User: The target is an HTH cro/C1-type domain-containing protein: MIISNLAVLLAERKLKVADLVRSTGINKSTLHKLYNDESVRIDFETIDKICIALDVEVGDLLIFKKNDNNQNDKD

The starting antibody Fv, numbered sequentially along each chain, is: VH: QVQLVQSGAEVKKPGASVKVSCKASGYTSTITYIHWVRQAPGQGLEWMGYIILHSGGTKYNEKFKGKATMTSDTSASTAYMELSSLRSDDTAVYYCARPSTSTKALAYWGQGTTVTVSS VL: DIVMTQSPSTLSASVGDRVTITCKASQSVNKYLAWYQQKPGKAPKLLISDATSLQSGVPSRFSGSGSGTEFTLTISSLQPDDFATYFCQQIKYPSKTFGQGTKLEIK

Folding the sequences together gives this model.
Amino acid sequence: MIISNLAVLLAERKLKVADLVRSTGINKSTLHKLYNDESVRIDFETIDKICIALDVEVGDLLIFKKNDNNQNDKD
Amino acid sequence: QVQLVQSGAEVKKPGASVKVSCKASGYTSTITYIHWVRQAPGQGLEWMGYIILHSGGTKYNEKFKGKATMTSDTSASTAYMELSSLRSDDTAVYYCARPSTSTKALAYWGQGTTVTVSS
Amino acid sequence: DIVMTQSPSTLSASVGDRVTITCKASQSVNKYLAWYQQKPGKAPKLLISDATSLQSGVPSRFSGSGSGTEFTLTISSLQPDDFATYFCQQIKYPSKTFGQGTKLEIK
């Protein structure tokens, strides 16, 4: 599955979602959904703006995780 | 207009420290990265790291962790880099630079600060 | 770390010549490569961003090409003002590595 790493990237830079809204002009609702890992779609322009603003690659922002079949996971 | 103005040349003895400043003017409403780049005499350019001016967030080249400390004063729009435990091989010109809003490339450069470390 | 290798290290040329400087990355940097010009005693000046994008105010005789691991900076008709040292920089990976530089000298 694909997960958003936006919260980590912002924390590493001591930034808030509001800083990214001001820097990129991306809609606040769009960035909050991405921050909370609630997004189901994201366009390439939005990815590009975030990657430039945070000085990261797409793979730092959107992370593919293989299914985690940990047989010891009880929770 | 974007400008980066650095503090003046410094002459230091081994073991001392030095703090170089980089005052940014122009846009302050965006996330503003201030990068530091070193150039030893007759040598090429080395990237040292950056600080995000407003937030104080930093990223260091591993080579300079423990040698360089980057800080900022948002109210003065100024980034600082302190070099500790100076050695003669720290003699170099130190530049600050920043990208534009549309590229990661370093579009704006300070004039450089020469730090000379000698006995 | 990503190694950026420029060639040649020194290039002698005359006014009016077409010159080409090459930058090779040890692994793919896609289009995330910049070119800078530096004159003695001066700060570097950005010429080309993202491999091919000419910076505002840079003369059109400068052009950049390439992607992945091999990049070129071309000056189509060398002018007296172009004698300087040129650096490439990869801006994809956190190390932000510069090439070692190419000194362009008058013949």

Model: All structures and outcomes here are computed predictions, untested by experiment.

User: What does VH I31H/S55Y do?

Model: VH I31 rests against target L15, L20 and S23, while VH S55 hydrogen-bonds to the target R13 backbone and contacts K14. The design scores far below the start, which remains the parent sequence. No reliable pose emerges, so neither change can be singled out.

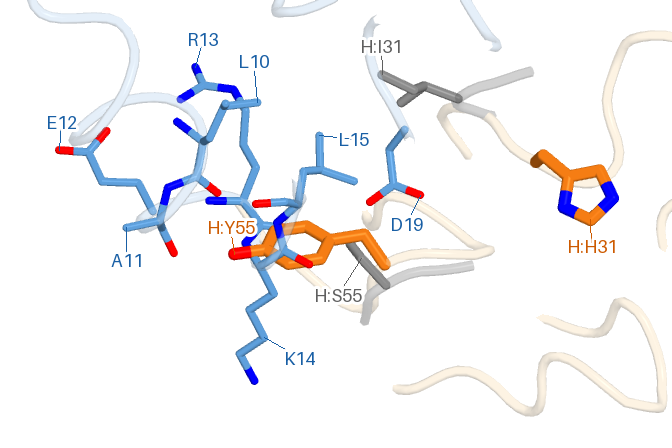
VH I31H/S55Y overlaid on the parent's pose near target R13, K14, L15 and D19, with old side chains gray, new ones orange and target residues blue. Each close-up shows one of several predicted models, with close polar atoms joined by dashes; the description keeps to bonds found in a majority of the models.

User: And VH S102Y?

Model: VH S102 only grazes target I52. The change is predicted to be neutral and is not kept. Tyrosine makes the same marginal contact despite its size.

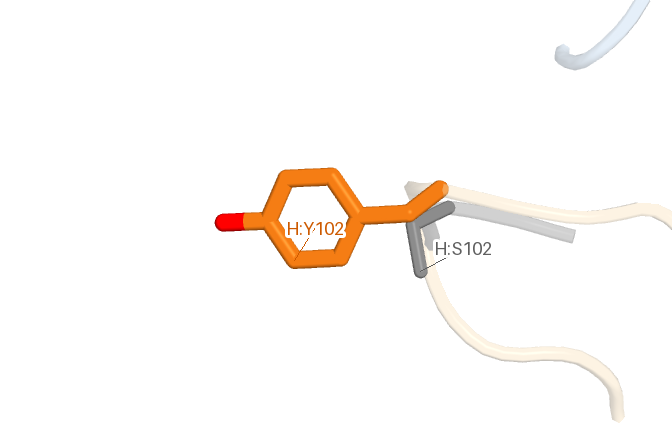
A close-up of VH S102Y.

User: What about VL Y32R?

Model: VL Y32 hardly reaches target E57. The change is predicted to boost binding and joins the parent sequence. Arginine lies against E57 and forms a salt bridge, so charge pairing probably explains the gain.

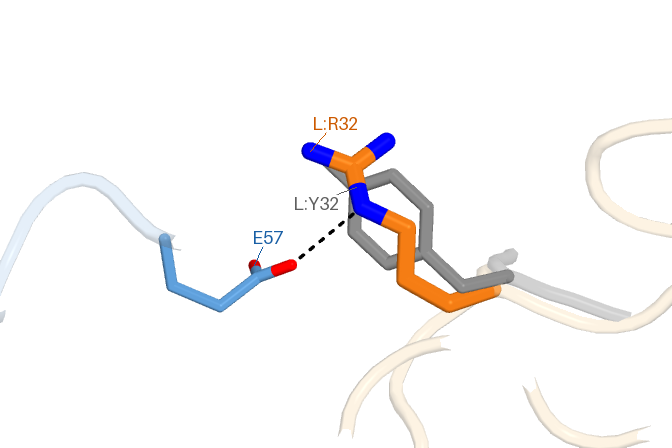
VL Y32R with target E57.

User: How does VH G56D/T101I fare?

Model: VH G56 brushes target K14, and VH T101 brushes target I52. The design scores below the parent sequence and is dropped. Both contacts stay faint and do not explain the loss.

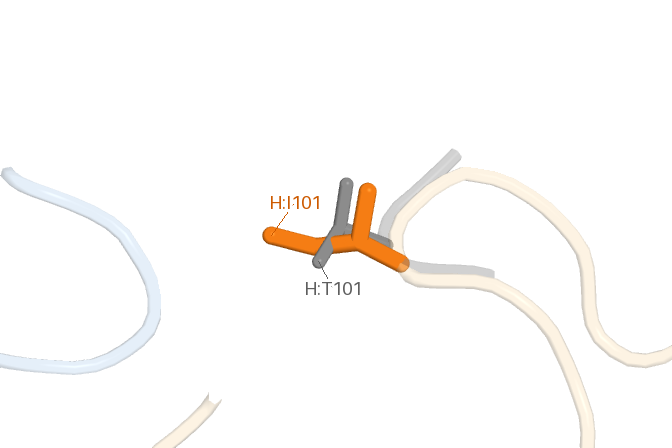
A close-up of VH T101I.

User: And VH G57A?

Model: VH G57 makes little contact with target R13 and K14. Alanine is predicted to be beneficial and is carried forward. It nestles against both, and VH Y50 gains a hydrogen bond to target D55, though VH S55 loses touch with target L15. The added methyl may fill space beside the long R13 and K14 side chains.

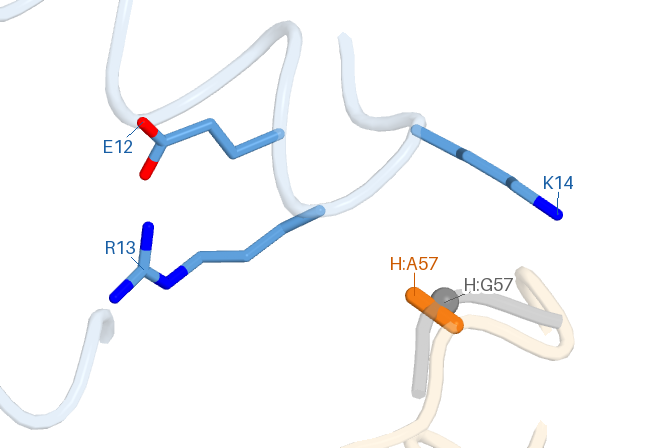
VH G57A with target E12, R13 and K14.

User: What about VH T101D with VL I91V?

Model: VH T101 skims target I52, and VL I91 skims target D55 and E57. The design scores above the parent sequence and replaces it. Aspartate still only grazes I52, and valine grazes just D55. These contacts reveal neither the reason nor which change matters.

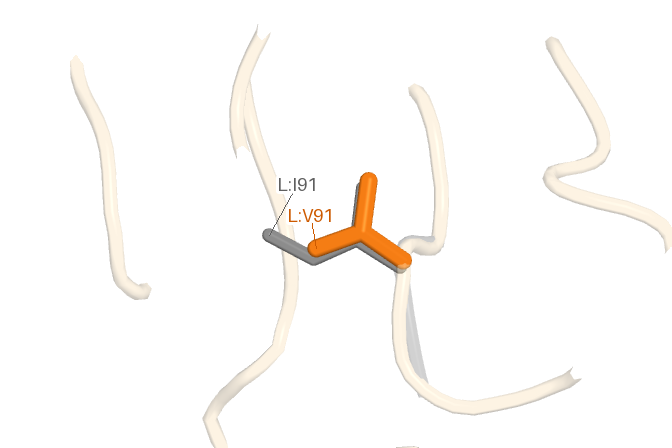
A close-up of VL I91V.

User: What happens with VH I31Y/G56W?

Model: VH I31 sits against target L15, D19, L20 and S23, while VH G56 brushes target K14. The pair is predicted to be deleterious and is dropped. Tyrosine hydrogen-bonds to target S23 and the A53 backbone but loses L20, and tryptophan finds no stable contact. Lost hydrophobic packing or a poorly tolerated bulky residue in the loop could be responsible.

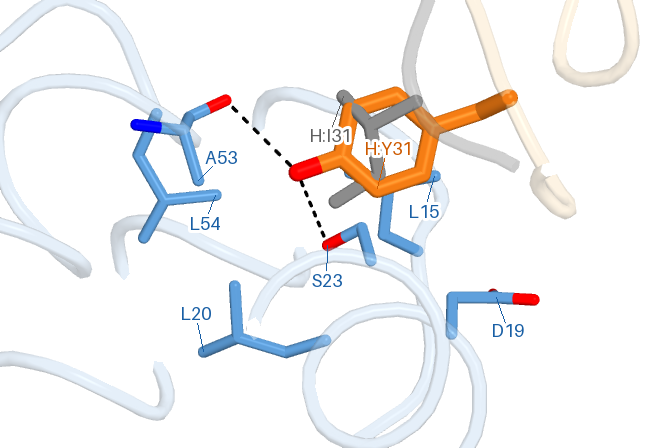
VH I31Y with target L15, D19, L20, S23 and A53.

User: And VH Y33F?

Model: VH Y33 lies across target A53, L54 and D55, hydrogen-bonding to the backbone of the first two. The design scores level with the parent sequence, which stands. Phenylalanine keeps the packing without those bonds, suggesting that the hydroxyl is dispensable.

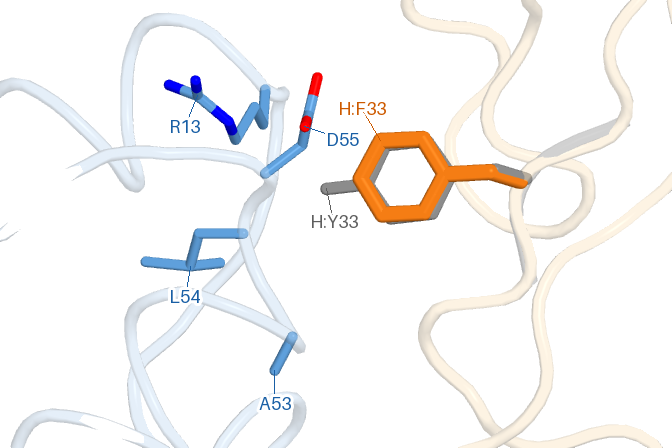
VH Y33F with target R13, A53, L54 and D55.

User: What does VH S102M do?

Model: VH S102 is just within reach of target I52. Methionine is predicted to be neutral and is not adopted. Its flexible, hydrophobic side chain makes no firmer contact.

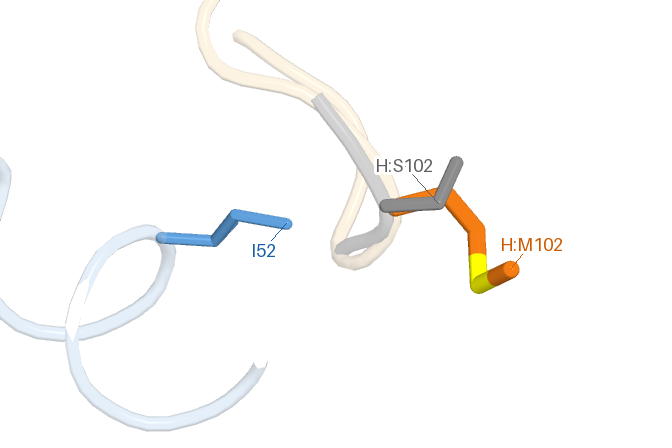
VH S102M with target I52.

User: How about VH Y33F/T103M?

Model: VH Y33 engages target A53 through D55, while VH T103 grazes target I52. The design scores about the same, so the parent sequence stays. Phenylalanine retains packing with L54 and D55 but no backbone bonds, and methionine remains peripheral. VH Y50 loses its bond to target D55, perhaps offset by VH K59 no longer sitting near the like-charged target R13.

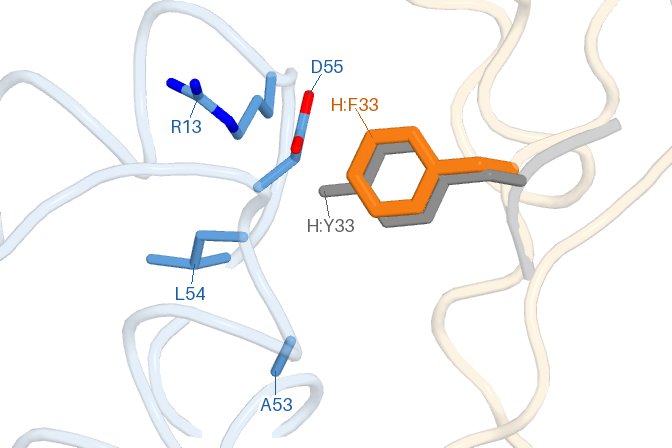
VH Y33F in this pair, with target R13, A53, L54 and D55.

User: And VH S102D?

Model: VH S102 has only its faint contact with target I52. The change is predicted to be neutral and is left out. Aspartate stays as marginal as tyrosine and methionine, so this position probably contributes little.

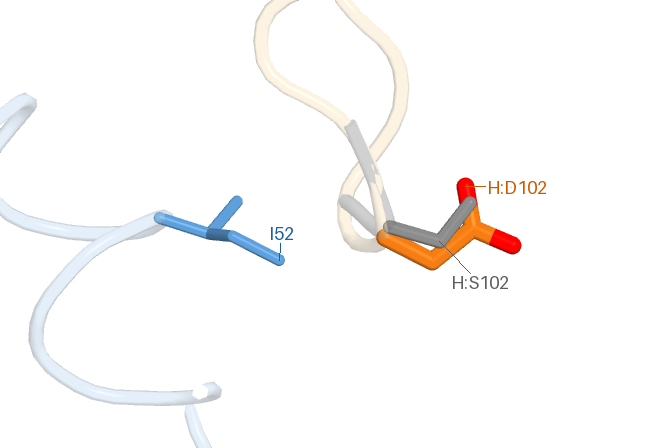
VH S102D with target I52.

User: What about VH K104R?

Model: VH K104 forms salt bridges with target D55 and E57, hydrogen-bonds to the V56 backbone and leans on target I52 and D55. Arginine is predicted to diminish binding, so lysine stays. The polar contacts survive, but packing shifts from target I52 to V56. The broader guanidinium group may fit less well despite its matching charge.

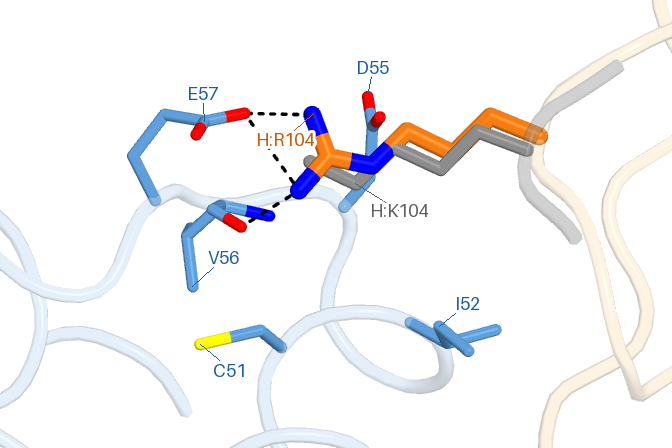
VH K104R with target I52, D55, V56 and E57.

User: How does VH G56Y fare?

Model: VH G56 lightly touches target K14. The design scores on a par with the parent sequence and is not kept. Tyrosine also only skims K14, so its ring seems tolerated but unused.

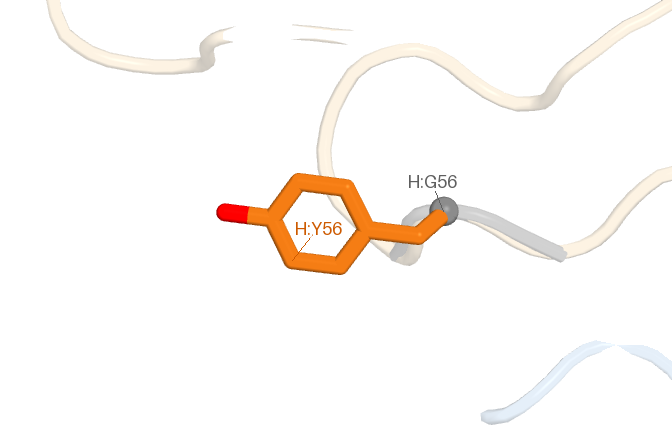
A close-up of VH G56Y.

User: And VH Y33R?

Model: VH Y33 covers target A53 through D55, bonding to the A53 and L54 backbone. The change is predicted to be neutral, and tyrosine stays. Arginine bonds to the backbone of target I52 and A53 and still contacts D55. VH I31 trades target L15 and L20 for A53, while VH T30 meets target D19. These gains and losses may cancel.

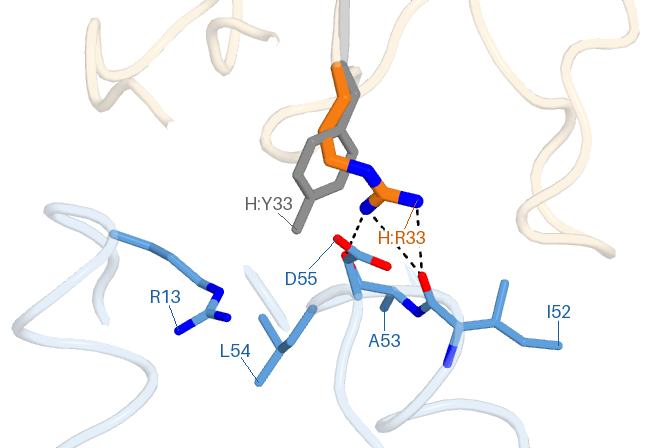
VH Y33R with target I52, A53, L54 and D55.

User: What does VH S55D do?

Model: VH S55 bonds to the target R13 backbone and rests against K14. The design scores far below the parent sequence and is dropped. Aspartate loses both interactions and merely grazes R13. Packing also disappears between VH I31 and target L20, VH Y33 and target L54, and VH I52 and target R13, although VH T30 reaches target D19 and VL R32 gains a salt bridge to target D48. Unlike serine, aspartate cannot donate a side-chain hydrogen bond to a backbone carbonyl, which may unsettle the fit.

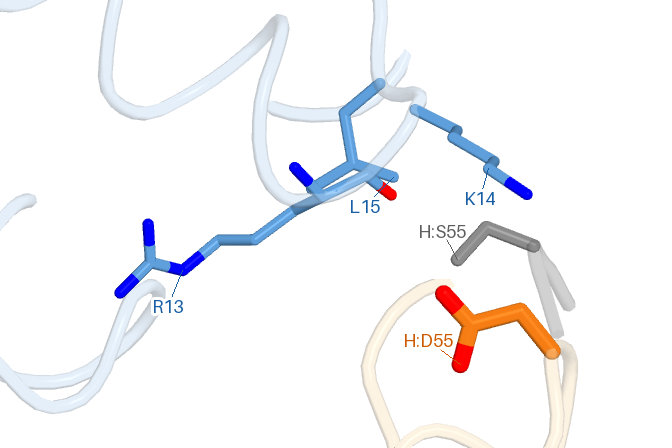
VH S55D with target R13, K14 and L15.

User: What about VH K104A?

Model: VH K104 engages target I52, D55, V56 and E57. Alanine is predicted to be strongly deleterious and is not kept. Only a faint contact with D55 remains, while VH Y33 loses its packing with target L54 and VH Y50 its bond to D55. Lysine likely anchors this acidic loop and helps position neighboring contacts.

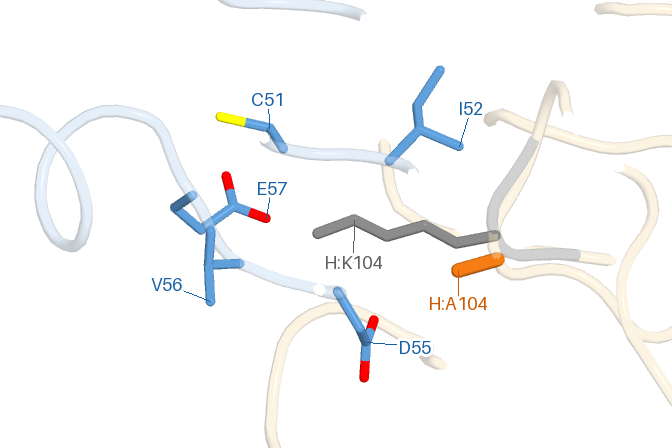
VH K104A with target I52, D55, V56 and E57.

User: And VH G56A with VL K96I?

Model: VH G56 brushes target K14, and VL K96 forms a salt bridge with target D55. The pair is predicted to diminish binding greatly and is discarded. Neither new residue holds a target contact, VH Y50 loses its bond to D55, and VH A57 leaves K14. The missing salt bridge is the likelier cause, since VH position 56 tolerates tyrosine, but neither change is tested alone.

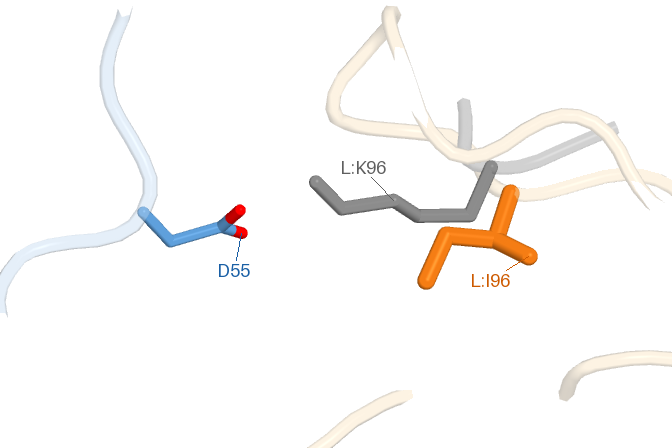
VL K96I with target D55.

User: What happens with VH I31T and VL R32F together?

Model: VH I31 contacts target L15, D19, L20 and S23, and VL R32 pairs with target E57. The design scores below the parent sequence, which stands. Threonine hydrogen-bonds to S23 and touches target A53 but leaves both leucines, while VH S29 and T30 gain contacts with that S23-bearing helix. Phenylalanine lies against E57 without a salt bridge. Lost hydrophobic contact, lost charge pairing or both could account for the drop.

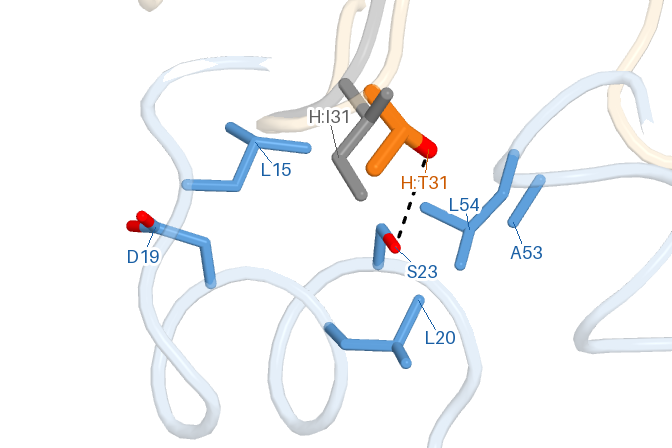
VH I31T with target L15, D19, L20, S23 and A53.

User: Which design ranks highest overall?

Model: The one carrying VH G57A/T101D and VL Y32R/I91V, which scores far above the start and has a confidently predicted interface: VH: QVQLVQSGAEVKKPGASVKVSCKASGYTSTITYIHWVRQAPGQGLEWMGYIILHSGATKYNEKFKGKATMTSDTSASTAYMELSSLRSDDTAVYYCARPSDSTKALAYWGQGTTVTVSS VL: DIVMTQSPSTLSASVGDRVTITCKASQSVNKRLAWYQQKPGKAPKLLISDATSLQSGVPSRFSGSGSGTEFTLTISSLQPDDFATYFCQQVKYPSKTFGQGTKLEIK

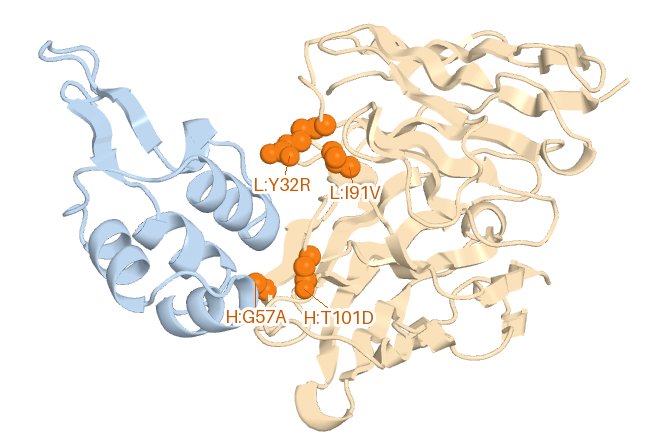
The final complex, with the target pale blue, the binder pale orange and side chains that differ from the start as orange spheres.

User: What does this target want from a binder?

Model: The predictions favor positive charges around target D55 and E57: lysine at VH 104, where even arginine scores lower, arginine at VL 32, and probably lysine at VL 96. Beside target R13 and K14, they favor small residues, with a hydrogen-bonding serine at VH 55 and alanine at VH 57.

Isoleucine at VH 31 appears to suit target L15 and L20, though its replacements all come with another change. VH 33 accepts tyrosine, phenylalanine or arginine against target A53 through D55, and VH 102 is indifferent to the residues tried. The predictions argue most strongly against aspartate at VH 55, the VH I31H/S55Y pair, and removing the positive charges that meet target D55.